# Nanobody variants against an Undibacterium receiver domain

The target is a response regulator receiver domain-containing protein from Undibacterium, and the sequence used may be just one domain of it.

Target sequence: MINPLSENIYDSSPGNEASAQADTGLHILVVEDNQDLLEMLCEMLDLIGHHPMPAGSGERALELLQQRRYDVLLTDINLPKMSGIALGKQAVEDAPDMHIIFSSGHGAHIQTYVNFPCHVLTKPFELSQIQQILDGFK

Starting nanobody (VHH, 118 residues): QWQLVESGGGLVQAGGSLRLSCTASGFTISKYDVGWYRQTAGNEREWVAFIFSSGFIEYADSVKGRFTISRDNAKNTVYLQMNSLKPEDTAVYYCAAGKILTELNAHWGQGTPVTVSS

The two are predicted to dock like this:
């Protein structure tokens, strides 16, 4: 965290907010087979200044990963035709710097079994939990 | 020369048990993610259980508590122990293996049919 404490002597708000905004927004691939939840997650991420791309399936997510780069993969683990863990492994293999967030109903044991860094959001989760994780990636 | 061969399917009464085997040849199965999928007529394949090369195991909710996946590295074989079988478990069961297991990049076995009668 650089600046909320630095309302001190030097104000860090120069005149080019468009450039600063572009530097802070993450491109996030959001994978969830429940369409209503997918829309809600994307709306929440957009509201807090990020650039979500929805994928309704792991297969669609794999296609999108081949089309462009993302900063973050946010995926449900329990997808109908594949594990979200397999999707995360593919994402890291293709883009080692990508951040991985798994959405799970069962808790945080997944981190001890994968061989790449990741975060786990335990359902149900709140926007503040996502925001805290994403703030750590900048 | 890579092959996965499933065996152990058959006809069983509800409440019974079967053990499916998936034996690999041409590669070392413990270095790959391995999964069991099943397919009923007219439907897409669905995953049933995964065992990752790391040893992590994941089950579909519909089989959790009834099915157990395991690996025997000396026999180059992955097993699916199916207990408390129900008629809705009737399907062709497929073994699949991949470095990263997705349906499109997996190596598939031929399938072994399982029929659970009431």
């Amino acid at each position: 965290m650089i600046n909320p404490l630095s309302e001190n002597i030097y104000d860090s708000s120069p005149g080019n907010e468009a450039s600063a905004q572009a530097d802070t927004g993450l491109h996030i691939l959001v994978v969830e087979d429940n369409q209503d939840l997918l829309e809600m997650l994307c709306e929440m991420l957009d509201l807090i200044g990020h650039h979500p791309m929805p994928a309704g399936s792991g297969e669609r997510a794999l296609e999108l990963l081949q089309q462009r780069r993302y900063d973050v993969l946010l995926t449900d683990i329990n997808l109908p035709k594949m594990s979200g863990i397999a999707l995360g492994k593919q994402a890291v293999e293709d883009a080692p710097d990508m951040h991985i967030i798994f959405s799970s109903g069962h808790g945080a044991h997944i981190q001890t079994y994968v061989n790449f860094p990741c975060h786990v959001l335990t359902k149900p989760f709140e926007l503040s939990q996502i925001q805290q994780i994403l703030d750590g990636f900048k | 020369q890579w092959q996965l061969v499933e065996s152990g399917g058959g006809l069983v009464q509800a409440g019974g048990s079967l053990r499916l085997s998936c034996t690999a040849s041409g590669f070392t199965i413990s270095k790959y993610d391995v999964g069991w999928y099943r397919q009923t007529a007219g439907n897409e394949r669905e995953w049933v259980a995964f065992i990752f090369s790391s040893g992590f195991i994941e089950y579909a909710d519909s089989v959790k508590g009834r099915f157990t996946i395991s690996r025997d590295n000396a026999k180059n074989t992955v097993y699916l122990q199916m207990n408390s079988l129900k008629p809705e478990d009737t399907a062709v069961y497929y073994c699949a293996a991949g470095k990263i297991l997705t349906e499109l990049n997996a190596h598939w076995g031929q399938g072994t049919p399982v029929t659970v009668s009431s």

The modelled site spans target residues in helices, including I85, A86, K89, Q90, E93, I110 and Y113, and in loops, including I77 through S83 and H106. Every structure and binding outcome here comes from computation rather than experiment.

Each trial makes one or more swaps in the template, the best binder so far, which is initially the starting nanobody. Numbering is sequential along each chain and follows no antibody scheme. CDR1, CDR2 and CDR3 are the nanobody's variable loops.

## F56→L and L101→Q

Suppose someone made the swaps F56→L and L101→Q. Would that be an upgrade for predicted binding?

No, a downgrade. CDR2 loses an aromatic ring, and a hydrophobic CDR3 side chain turns polar. Neither the starting nanobody nor this variant can be placed reliably on the target, so contacts cannot explain the result.

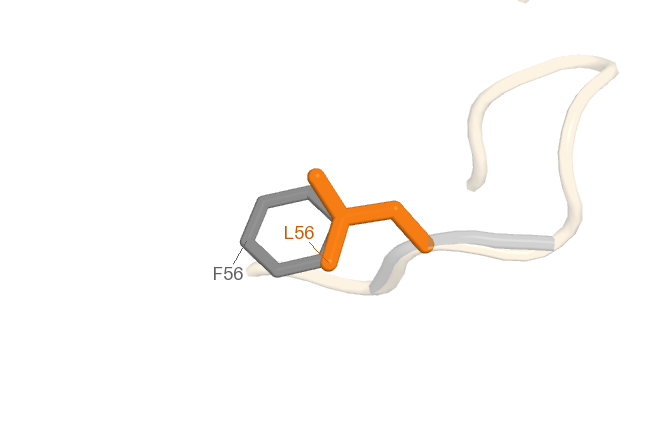
F56→L, with the old binder laid onto the new pose, shows the old side chain in gray and the new in orange, while no target residue (blue in close-ups) is near enough to draw. Dashes in these pictures mark polar contacts in a single prediction; some don't hold up in repeat predictions, and the text doesn't count them.

## I100→T

In which direction does I100→T push modelled binding?

Downward. Threonine keeps isoleucine's branched shape at this CDR3 position but is smaller and more polar. The lost hydrophobic surface may matter, though there is no dependable pose to confirm it.

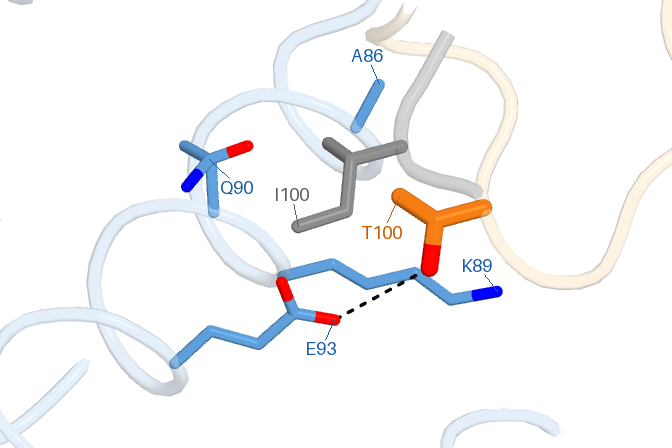
I100→T is shown with target A86, K89, Q90 and E93.

## L101→F

What happens to predicted binding in the L101→F variant?

It goes down. This CDR3 side chain stays hydrophobic but becomes a larger, flat ring. With the binder's placement uncertain, the cause remains open.

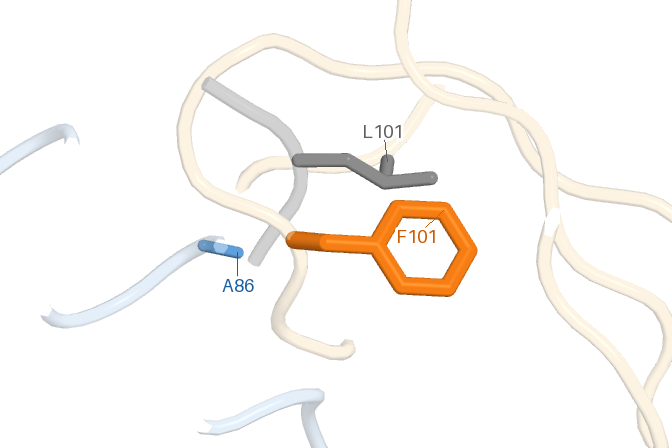
L101→F appears with target A86.

## D33→Y and F52→L

Should D33→Y and F52→L go into an affinity-maturation round together?

No; the pair is predicted to undermine binding. CDR1 trades a negative charge for a bulky ring, while CDR2 loses a ring. No trustworthy pose emerges, and neither swap can be blamed individually.

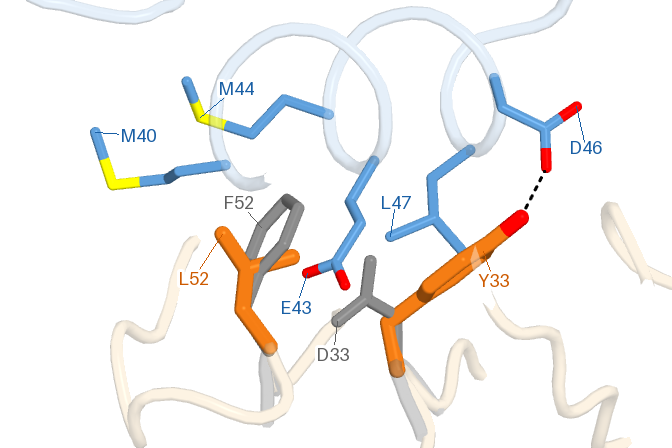
D33→Y and F52→L are drawn with target M40, E43, M44, D46 and L47, with the old binder laid onto the new pose.

## S54→V, I100→L and T102→D

Is the variant with S54→V, I100→L and T102→D predicted to bind more strongly or more weakly than the template?

More weakly. CDR2 loses a hydroxyl, while CDR3 gains a negative charge and a differently branched hydrophobic side chain. The complex is too uncertain to show which change matters.

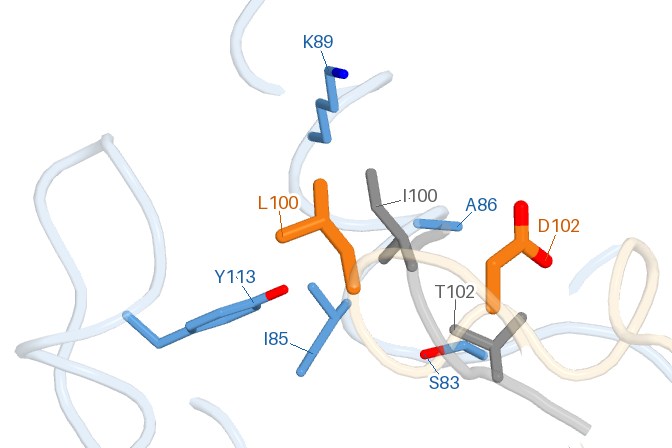
I100→L and T102→D appear with target S83, I85, A86, K89 and Y113, with the old binder laid onto the new pose.

## D33→E

Suppose someone swapped in D33→E. Would predicted binding get an upgrade?

No, a downgrade. Glutamate preserves the charge in CDR1 and extends it by one carbon. This suggests that reach matters as well as charge, although neither design has a settled pose.

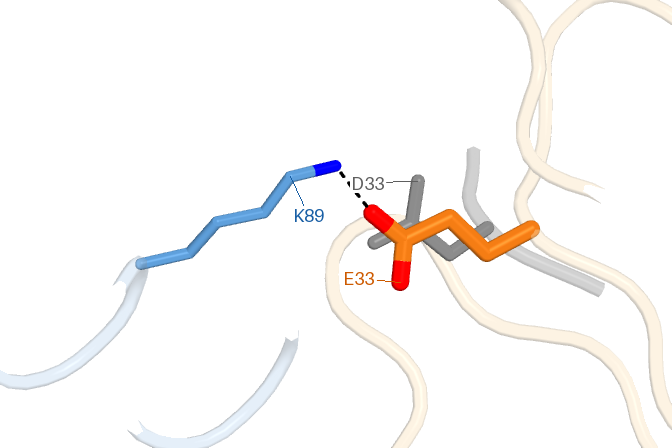
D33→E is shown with target K89.

## I100→L and E103→A

Which way do I100→L and E103→A push computed binding?

Downward. CDR3 changes its branching at one position and loses an acid at another, with no reliable contacts to explain the effect. The starting nanobody remains the template.

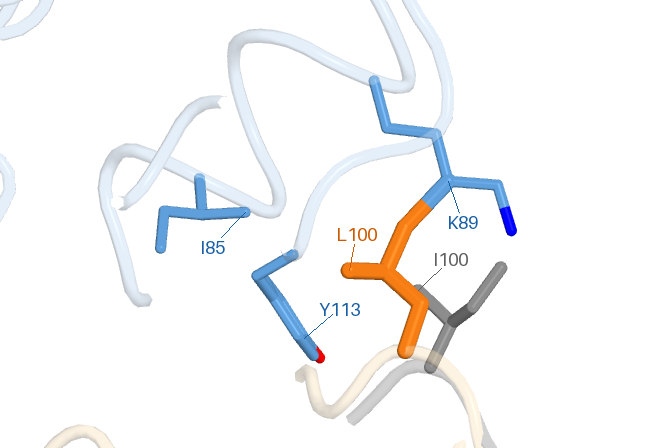
I100→L is drawn with target I85, K89 and Y113, with the old binder laid onto the new pose.

## F50→Y and S54→T

What happens to modelled binding with F50→Y and S54→T?

It goes up, and both CDR2 swaps enter the template. The binder now has a well-defined pose. Its Y50, which adds a hydroxyl to the old ring, rests against target S83. Its T54 hydrogen-bonds to the backbone of target Y113 and also lies against that residue.

Threonine plausibly suits this spot because it offers both a hydroxyl for bonding and a methyl for packing. Since the swaps come together, neither earns the credit alone.

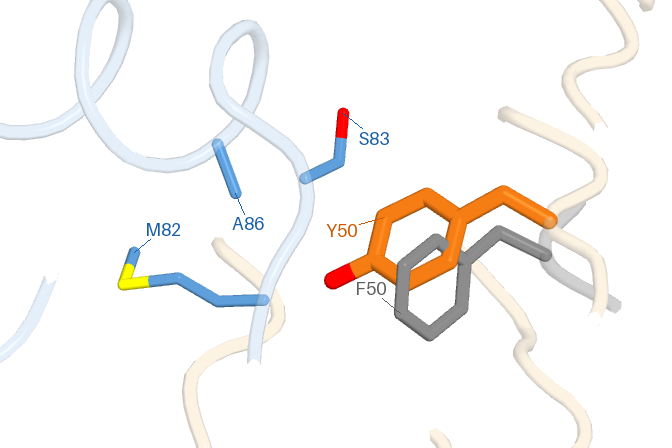
F50→Y appears with target M82, S83 and A86.

## D33→T

Does D33→T belong in an affinity-maturation round?

No; it is predicted to undermine binding severely. In the template, binder D33 forms a salt bridge with target K89. Neutral threonine cannot replace that charge pairing, and the variant has no dependable pose. Given the earlier decline with glutamate, this CDR1 position seems to favor a short acid.

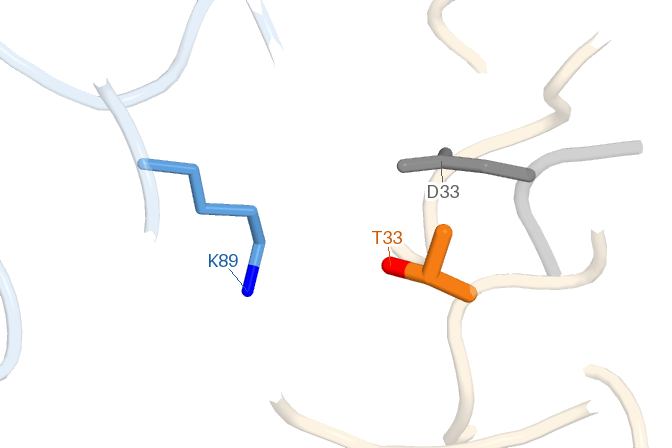
D33→T is shown with target K89.

## Y50→H

Is the Y50→H variant expected to be a stronger or weaker binder than the template?

Neither; it is about on par. Histidine sits against target S83 as tyrosine does, so a smaller polar ring appears adequate here in CDR2. The template keeps Y50.

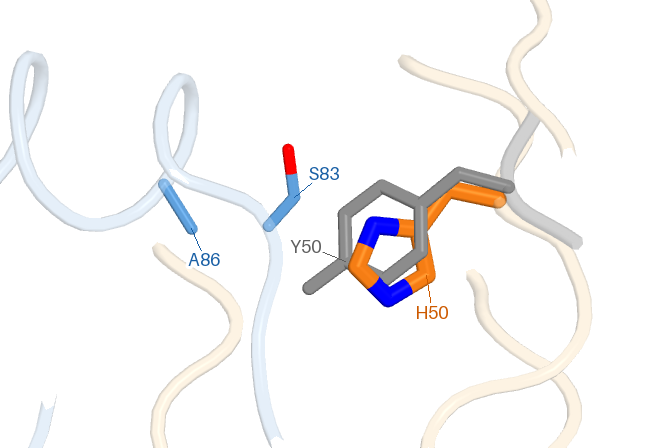
Y50→H is drawn with target S83 and A86.

## Y50→F, I100→T and L101→F

Suppose someone combined Y50→F, I100→T and L101→F. Would that upgrade predicted binding?

No, it is a large downgrade. In the template, Y50 meets target S83, I100 lies along target K89, Q90 and E93, and L101 only grazes target A86. The variant can no longer be placed reliably. Both CDR3 swaps are unfavorable singly in the starting nanobody, so the drop cannot be pinned on the hydroxyl lost from CDR2.

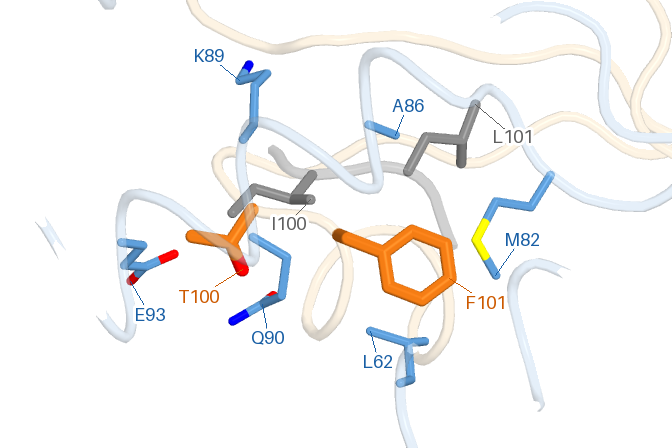
I100→T and L101→F appear with target L62, M82, A86, K89, Q90 and E93.

## G55→A

In which direction does G55→A push predicted binding?

Nowhere much; it stays about level. Binder G55 in CDR2 just brushes target Y113, and alanine makes no consistent target contact. Binder F56 also loses its contact with target A108, apparently at little cost. The template keeps glycine.

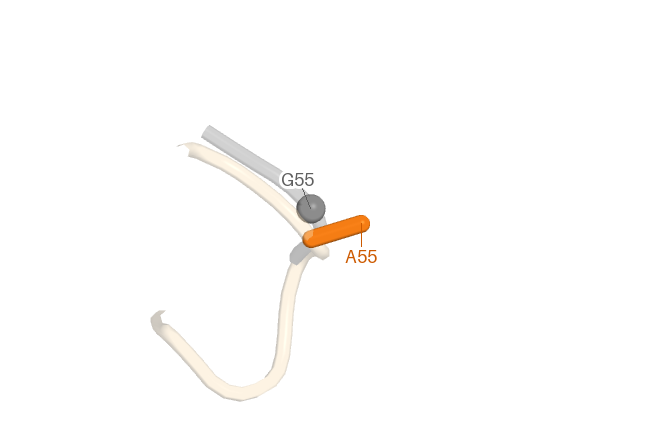
G55→A is shown with no target residue close enough to draw.

## F52→L

What happens to computed binding in the F52→L variant?

It rises sharply, and L52 joins the template. Both side chains rest on target I85 from CDR2, and leucine may fit that branched hydrophobic neighbor more comfortably than a rigid ring does.

The contacts do not explain so large a gain: binder K99 actually loses a backbone hydrogen bond to target K89, and binder T102 loses contact with target M82. The same swap fares poorly alongside D33→Y in the starting nanobody, so a losing combination need not condemn each member.

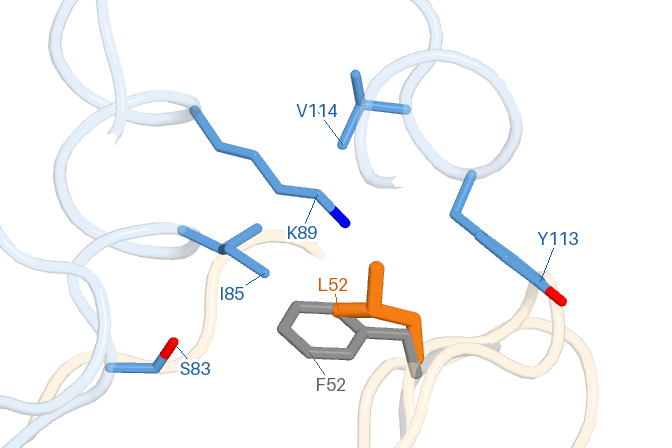
F52→L is drawn with target S83, I85, K89, Y113 and V114.

## I100→V

Should I100→V go into an affinity-maturation round?

No; it is expected to weaken binding. Binder I100 in CDR3 now touches target A86, K89, Q90 and E93, whereas valine, one carbon smaller, reaches only K89 and Q90. As with threonine, the side chain is probably too short to cover this face of the helix.

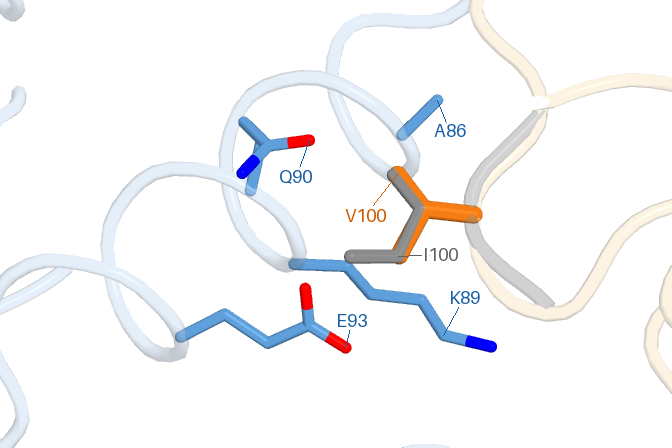
I100→V appears with target A86, K89, Q90 and E93.

## Y50→D, F56→Y and I100→L

Do Y50→D, F56→Y and I100→L make a stronger or weaker predicted binder than the template?

Stronger, and all three are carried forward. In CDR2, D50 replaces ring packing against target S83 with a hydrogen bond, a natural pairing for a carboxylate and serine. Binder Y56 keeps phenylalanine's contacts with target I85, I110 and Y113. In CDR3, L100 retains target K89, Q90 and E93 but gives up A86.

Elsewhere, binder W47 gains contact with target S83, while binder E58 settles against target I85 and hydrogen-bonds to target H106. The smaller residue at position 50 may let these neighbors approach, but no swap is isolated, and I100→L also appears in two losing combinations.

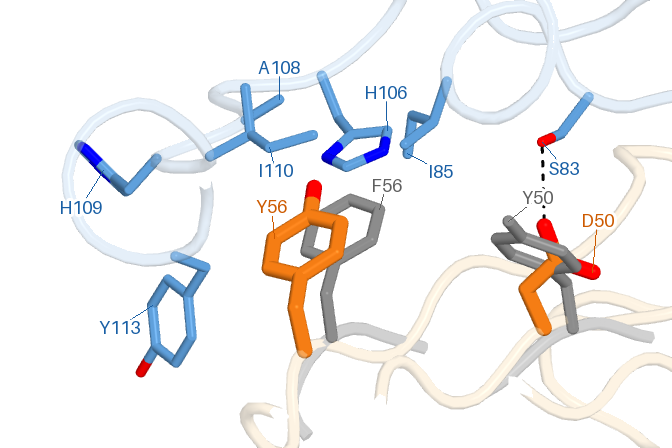
Y50→D and F56→Y are shown with target S83, I85, H106, A108, H109, I110 and Y113.

## L52→E, Y59→N and T102→N

Suppose someone introduced L52→E, Y59→N and T102→N. Would that be an upgrade for modelled binding?

No, a steep downgrade, so the template stands. Before the swaps, binder L52 contacts target I85, binder Y59 makes a backbone hydrogen bond to target N78, and binder T102 both touches and hydrogen-bonds to target Q90. Afterward there is no reliable pose. Putting a charge beside hydrophobic I85 is a plausible cause, but either asparagine could contribute.

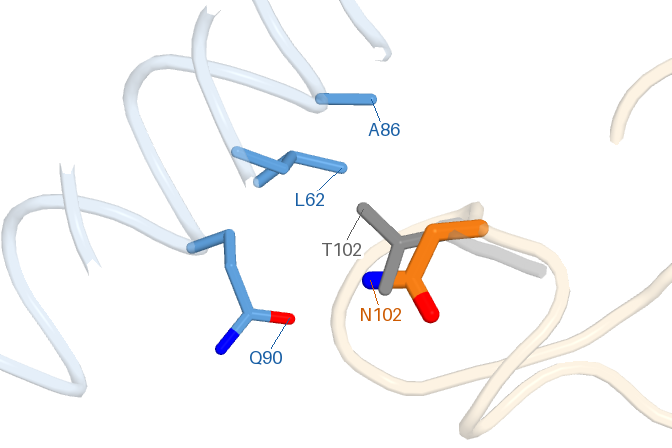
T102→N is drawn with target L62, A86 and Q90, with the variant laid onto the earlier design's pose.

## F50→D, F52→L, S54→T, F56→Y and I100→L together

The best design overall differs from the starting nanobody by these five swaps. Its predicted binding is far better, and its interface is modelled with confidence.

Final sequence: QWQLVESGGGLVQAGGSLRLSCTASGFTISKYDVGWYRQTAGNEREWVADILSTGYIEYADSVKGRFTISRDNAKNTVYLQMNSLKPEDTAVYYCAAGKLLTELNAHWGQGTPVTVSS

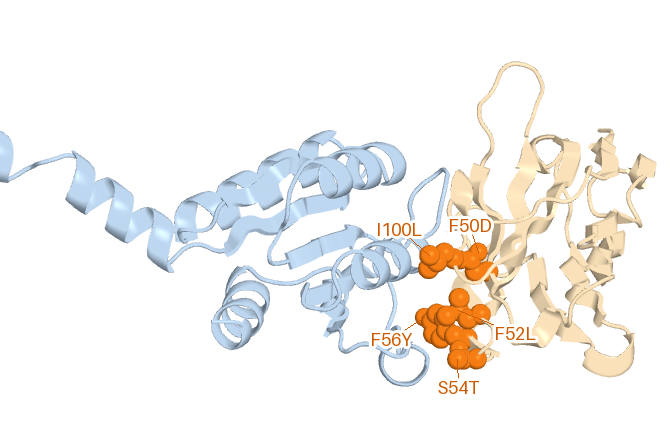
The whole final complex shows the target in pale blue and the binder in pale orange, with side chains that differ from the start as orange spheres.

## What this target wants from a binder

The predictions favor a CDR2 that covers the hydrophobic patch of target I85, I110 and Y113, with leucine at binder position 52, an aromatic ring at 56 and threonine at 54 bonding to the target backbone. Position 50, beside target S83, accepts polar side chains: tyrosine and histidine are comparable, and aspartate belongs to the best combination.

Along the target helix bearing K89, Q90 and E93, they favor aspartate at binder position 33 for the salt bridge and isoleucine or leucine at 100 for coverage. Binder T102 and N105 add hydrogen bonds to target Q90.

The modelled interface also draws on residues these trials leave untested. Binder E44 forms a salt bridge with target K81, binder W47 lies along the target's N78 to S83 loop, binder D61 hydrogen-bonds to target N78, and binder E58 and K64 hydrogen-bond to target H106.

The predictions argue against lengthening or neutralizing binder D33, shrinking position 100 and placing phenylalanine at 101. A charge at 52 also looks risky, although that evidence comes only from a combined trial.